Interviewer: The target is an N-acetyltransferase from Gammaproteobacteria, or possibly one domain of it: MVGAVIHDTDKHQFTIDIGDYCAYLAYSDMGYKVIDIYTTYVPEALRGQNIAAELVAAAIDFVKQNNLKIITTCSYVERYIERKGLQALVQEA

The starting minibinder is: NARVRELFREAKRLRKDAIAAYLRRNPGVDNFIEFSEDDPEDAELYRRFERQQSRIVDELKELEAAQ

Designer: The structures and effects discussed here are predictions from a model, plausible but unverified by measurement.

Interviewer: In the first trial, is R15D+V57I+L60A+E64D likely to harm binding?

Designer: Yes, likely very harmful, and the model cannot place the binder reliably. Binder Arg15, on helix 1, normally forms a salt bridge with target Asp36, which aspartate would probably repel. On helix 2, Val57 touches target Met30, while Leu60 and Glu64 meet target Tyr32, so blame may be shared. The starting design remains the current lead.

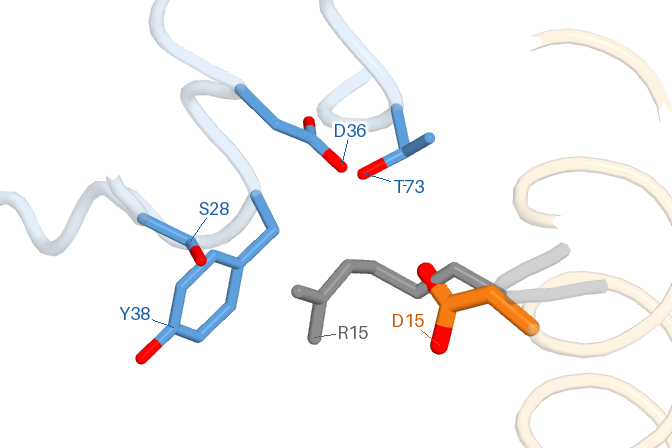
R15D overlaid on the earlier pose near target Asp36, Tyr38 and Thr73, with the old side chain gray, the new one orange and target residues blue. Each close-up shows one of several predicted models, with close polar atoms joined by dashes; the text counts only contacts that most of the models share.

Interviewer: Does K16N+Q67W retain, exceed or fall short of the current lead's binding?

Designer: It is predicted to fall short. Binder Asn16 still touches target Thr73 but lacks the charge for lysine's salt bridge to Glu78. At the binder's tail, Trp67 trades packing on target Tyr32 for a hydrogen bond, and binder Ile33 and Leu60 lose contacts too.

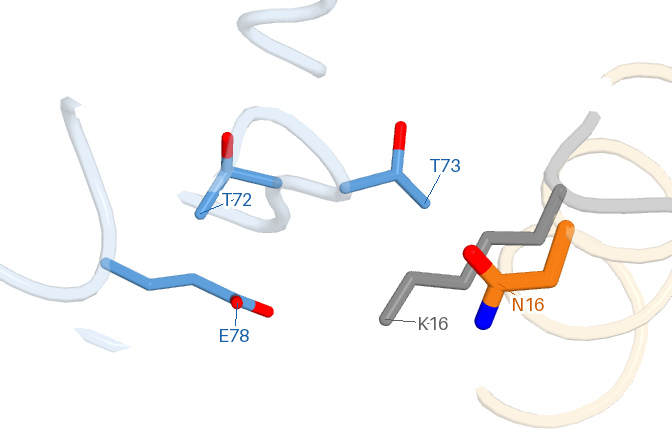
K16N beside target Thr73 and Glu78.

Interviewer: With R5K+L60I, does the binder become less sticky?

Designer: No, it is predicted to become stickier, and this is now the current lead. Binder Leu60 lay against target Tyr32, whereas isoleucine also reaches Met30 and Gly31, suggesting a better nonpolar fit. Binder position 5 only skims the target either way. The gain comes despite lost contacts, including binder Lys16's salt bridge, so that bridge looks dispensable.

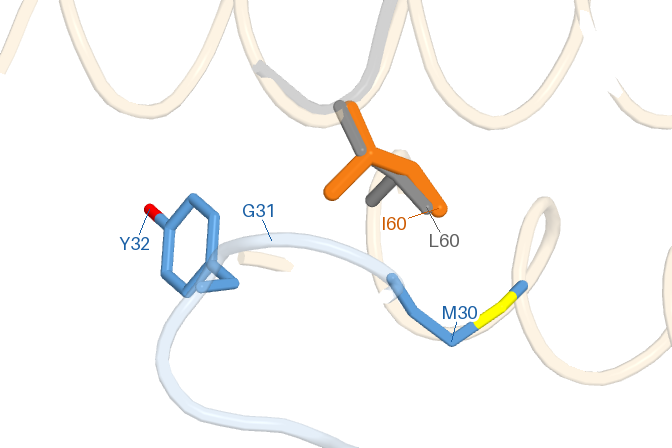
L60I with target Met30, Gly31 and Tyr32.

Interviewer: What is the impact of F8V+A11I on binding strength?

Designer: Predicted strength drops sharply, and no dependable pose emerges. Binder Phe8, on helix 1, covers target Val34, Ile71 and Gln91. Valine may be too short to fill that space, or isoleucine may crowd the spot where binder Ala11 grazes target Met30.

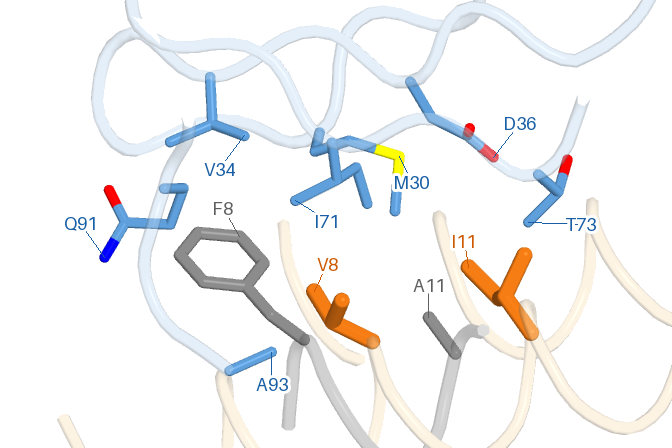
F8V+A11I near target Met30, Val34, Ile71 and Gln91.

Interviewer: Is K12Y+E64F likely to be harmful?

Designer: Yes, likely severely, with the pose again uncertain. Binder Lys12 rests on target Ile71 and Thr73, where a rigid ring may not fit. Phenylalanine's side chain also cannot replace binder Glu64's hydrogen bond to the backbone of target Tyr32.

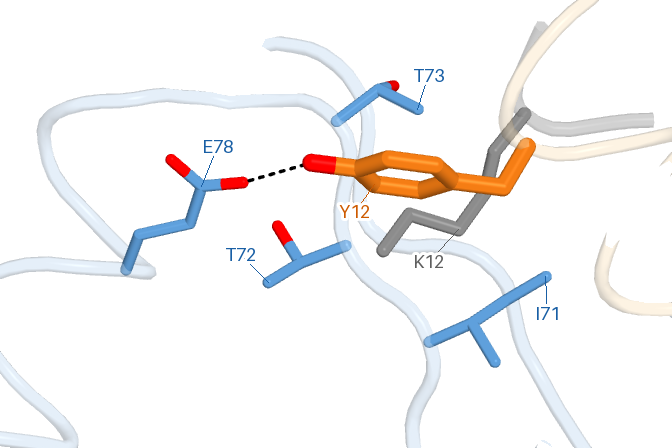
K12Y beside target Ile71 and Thr73.

Interviewer: How does N1S+F8R compare with the current lead?

Designer: It falls far short in the prediction, with no trustworthy placement. Binder Asn1 only brushes target Tyr32, so I suspect Arg8 more: it would bring a charge to the greasy patch formed by target Val34 and Ile71.

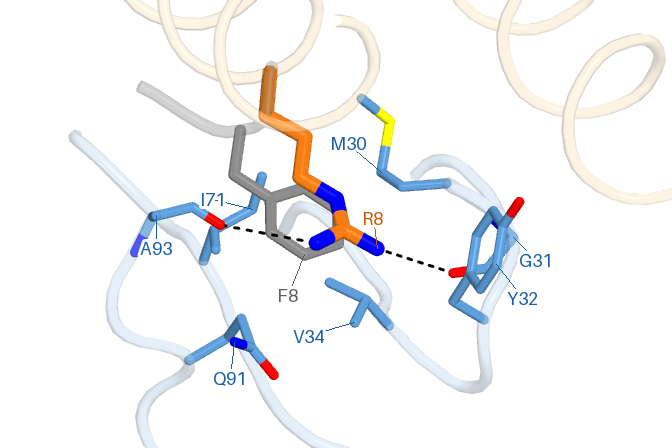
F8R near target Val34, Ile71 and Gln91.

Interviewer: Does F8L+F32D make the binder less sticky?

Designer: No, the model makes it stickier, so both mutations join the current lead. Binder Leu8 keeps target Val34 and Gln91, exchanging Ile71 for Met30. Leucine may supply enough nonpolar reach without a ring. In the binder's loop, Phe32 scarcely met target Thr39, and Asp32 only grazes Thr39 and Thr40. Their separate contributions are unknown.

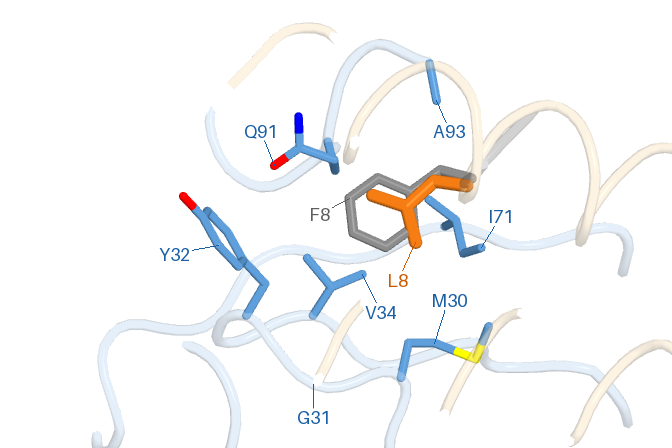
F8L among target Met30, Val34, Ile71 and Gln91.

Interviewer: What does N1H+Q53I do to binding strength?

Designer: Predicted strength decreases. Binder His1 leans on target Tyr32, as asparagine does in the current lead. On helix 2, Ile53 loses glutamine's faint touch on target Met30. Such small contact changes explain little.

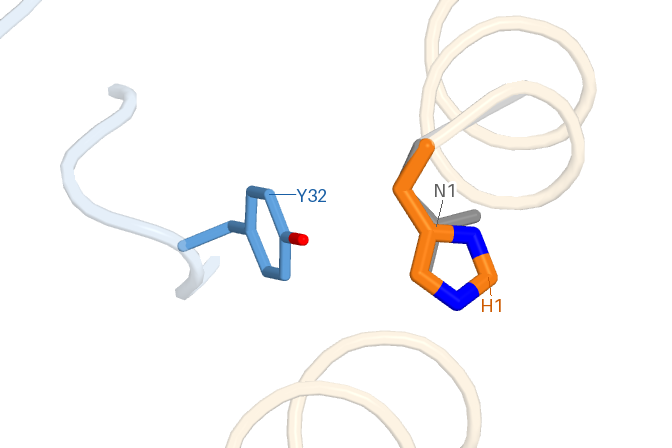
N1H beside target Tyr32.

Interviewer: Is N31P+Q53Y likely to hurt binding?

Designer: No, it is likely beneficial, and it becomes the current lead. Where glutamine hardly reached, binder Tyr53 lies against target Ser28 and Met30 and hydrogen-bonds to Asp36. A ring tipped with a hydroxyl seems suited to these partly greasy, partly polar strands. Binder position 31 makes no lasting contact before or after, though proline might stiffen the loop.

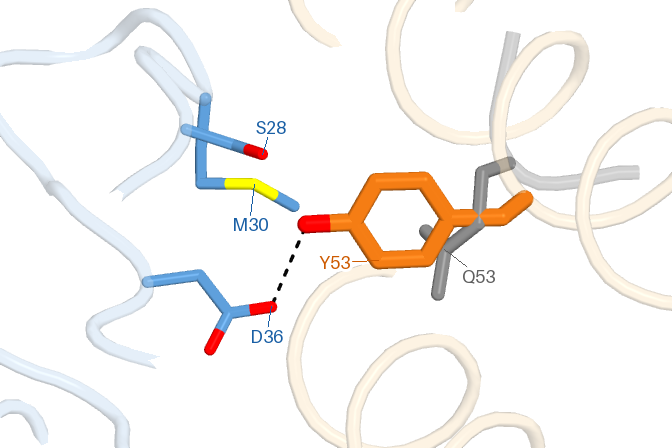
Q53Y with target Ser28, Met30 and Asp36.

Interviewer: Does K5H+K16S+E34H+Y53K match, beat or trail the current lead?

Designer: It is predicted to trail badly. Binder Lys53 forms a salt bridge with target Asp36, but binder Arg15 loses its own, so the two may compete. Binder His5 gains a hydrogen bond to target Glu92's backbone, His34 moves from target Tyr38 and Thr39 to Tyr41, and Ser16 stays marginal. New polar contacts do not guarantee a gain.

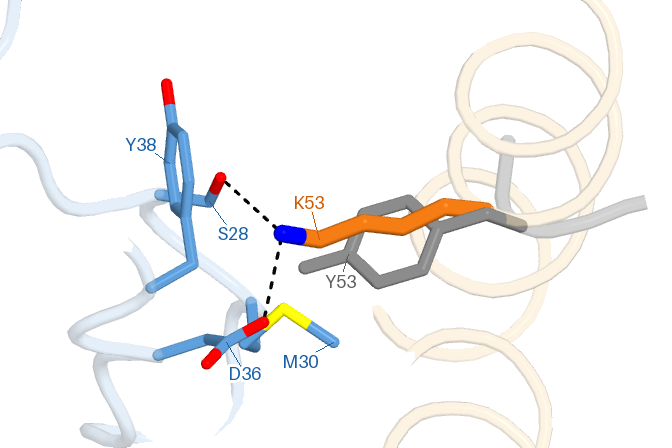
Y53K near target Ser28, Met30 and Asp36.

Interviewer: With R15K+Y53W, is the binder less sticky?

Designer: Yes, much less, as modelled. Binder Lys15 preserves the salt bridge to target Asp36 but loses arginine's packing on Tyr38. Binder Trp53 touches target Met30 and Asp36 without tyrosine's hydrogen bond or its contact with Ser28. Keeping charge and aromatic character is apparently not enough.

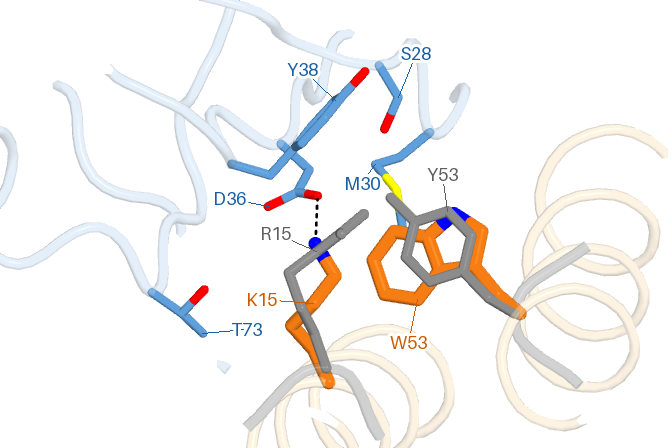
R15K+Y53W near target Ser28, Met30, Asp36 and Tyr38.

Interviewer: How does Y53L+Q67F affect binding strength?

Designer: Expected strength falls steeply. Binder Leu53 barely reaches target Met30 and has no hydroxyl for Asp36. Binder Phe67 gives up glutamine's hydrogen bond and packing with target Tyr32. Both nonpolar replacements leave their sites largely unengaged.

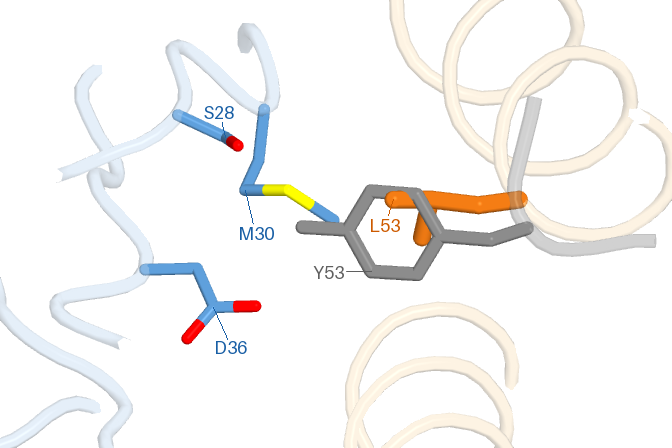
Y53L near target Ser28, Met30 and Asp36.

Interviewer: Is Y53E+E64Q likely to be harmful?

Designer: Yes, likely very harmful. Binder Glu53 hydrogen-bonds to target Ser28 but puts a negative charge beside Asp36, probably causing repulsion. Binder Gln64 retains the hydrogen bond to target Tyr32's backbone while losing contact with Gly31, seemingly the milder change.

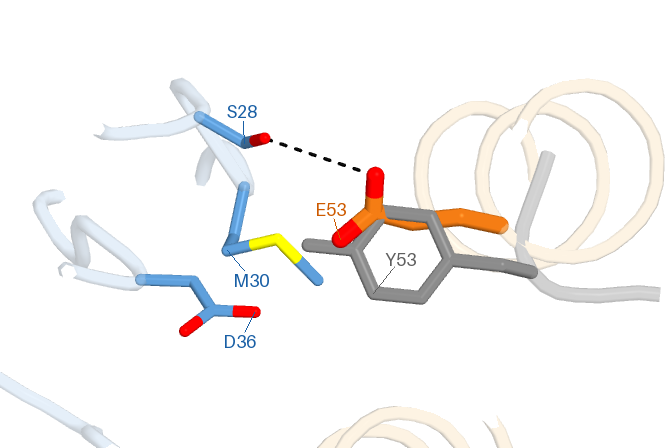
Y53E beside target Ser28, Met30 and Asp36.

Interviewer: Where does K61N+E64D stand against the current lead?

Designer: Far below it in predicted binding. Both mutations shorten side chains on helix 2. Binder Asn61 loses lysine's hydrogen bond to the backbone of target Asp29, and Asp64 loses glutamate's to the backbone of target Tyr32. The binder's Gln67 also lets go. Reach appears to matter here, since position 64 keeps its charge.

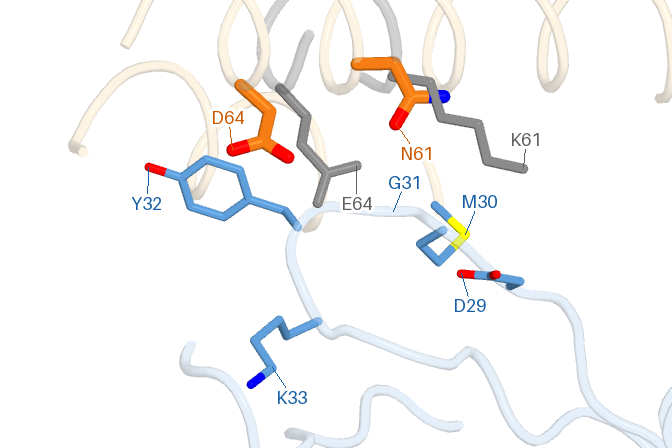
K61N+E64D along target Asp29, Gly31 and Tyr32.

Interviewer: Does V4W+K61R leave the binder less sticky?

Designer: Yes, it is predicted to be less sticky. Binder Trp4 extends beyond valine's contact with target Tyr32 to Val34, Gln91 and the backbone of Met30. But binder Leu8 loses Val34 and Gln91, as though displaced. Binder Arg61 keeps the hydrogen bond to target Asp29's backbone without lysine's packing, and binder Asp32 loses its backbone link to target Thr40.

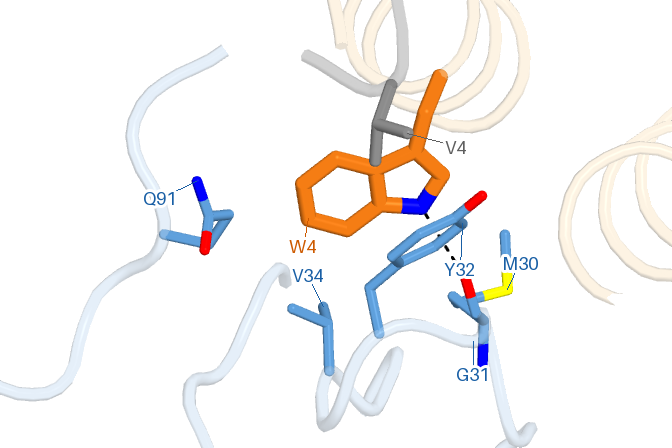
V4W with target Met30, Tyr32, Val34 and Gln91.

Interviewer: What is the effect of K16R+A18L+E34P+F35I on binding strength?

Designer: Predicted strength increases, and all four mutations enter the current lead. The contacts don't explain why. Binder Pro34 keeps target Thr39 but drops glutamate's contact with Tyr38, Arg16 still just skims target Thr73, and positions 18 and 35 have no steady partner. Binder Lys12 does regain target Ile71. Better internal packing or a stiffer loop is a possibility.

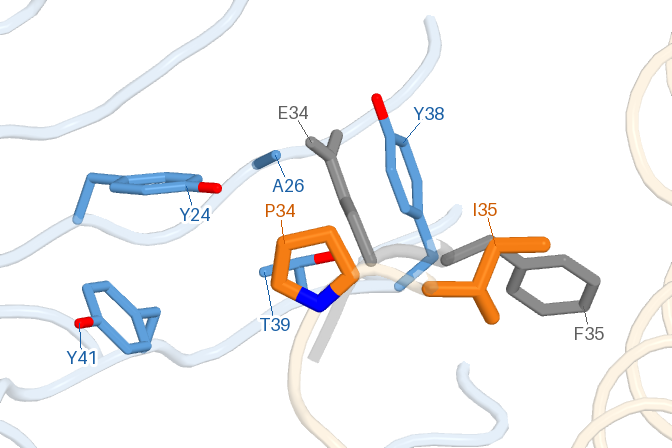
E34P+F35I near target Tyr38, Thr39 and Tyr41.

Interviewer: Is V4A+V57M likely to damage binding?

Designer: Yes, likely a great deal. Binder Ala4 loses valine's hold on target Tyr32. Binder Met57 still touches target Met30, but the pose shifts, and binder Asn1 and Tyr53 lose hydrogen bonds to target Tyr32 and Ser28. The lost support, the longer side chain or both could be responsible.

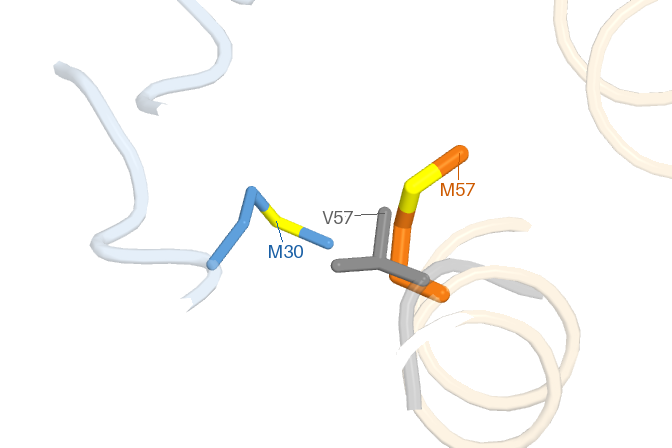
V57M beside target Met30, with the old binder overlaid on the new pose.

Interviewer: Does V57F+K61Y retain, exceed or fall short of the current lead's binding?

Designer: It is expected to fall far short, and the model settles on no reliable pose. Binder Val57 and Lys61 both sit against target Met30, where two rings may be too bulky. Lysine's hydrogen bond to target Asp29's backbone is probably lost too.

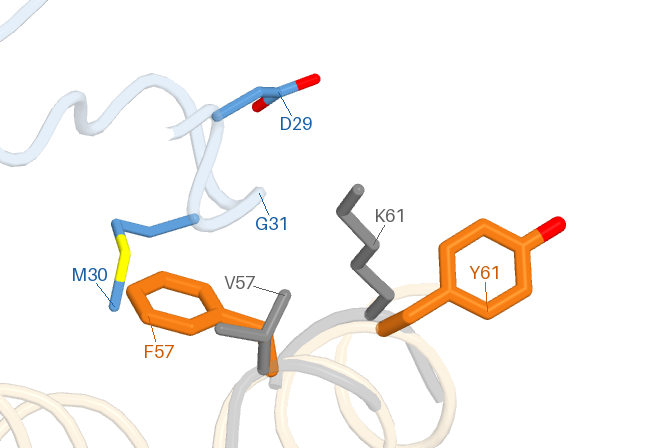
V57F+K61Y overlaid on the earlier pose near target Asp29, Met30 and Gly31.

Interviewer: Which design comes out best?

Designer: The one carrying R5K+F8L+K16R+A18L+N31P+F32D+E34P+F35I+Q53Y+L60I. It has a confidently modelled interface and is predicted to bind far better than the start: NARVKELLREAKRLRRDLIAAYLRRNPGVDPDIPISEDDPEDAELYRRFERQYSRIVDEIKELEAAQ

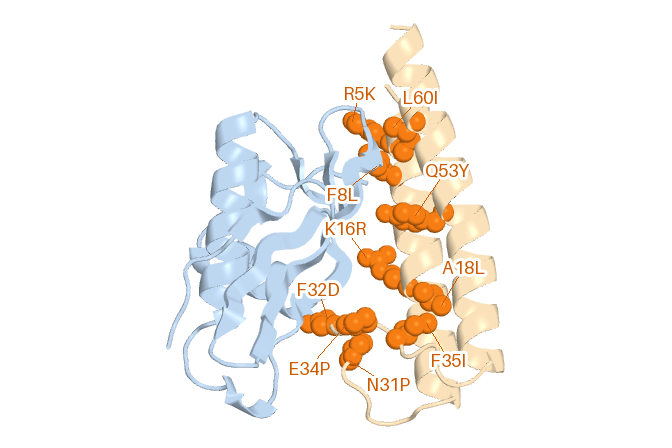
The final complex, with the target pale blue, the binder pale orange and side chains that differ from the start as orange spheres.

Interviewer: What does this target want from a binder?

Designer: The predictions favor moderately sized nonpolar side chains around target Met30, Tyr32 and Val34, supplied by binder Val4, Leu8, Val57 and Ile60. At target Asp36, they favor binder Arg15 for a salt bridge and Tyr53 for a hydrogen bond, both with packing alongside. The long side chains of binder Lys61 and Glu64 reach the target's backbone at Asp29 and Tyr32, while binder Asn1 and Gln67 hydrogen-bond to Tyr32 and Lys12 rests on target Ile71.

In the final model, the binder's loop also contributes. Its Asp32 pairs backbones with target Thr40 and hydrogen-bonds to the helix at Ser75 and Tyr76, while its Ile33 and Pro34 lie against target Tyr41 and Thr39.

The predictions argue against negative charge near target Asp36, a charged or small residue at binder position 8, shorter side chains at 61 and 64, and large rings at 4, 12, 57, 61 or 64. Every mutation comes with others, so these preferences remain inferences.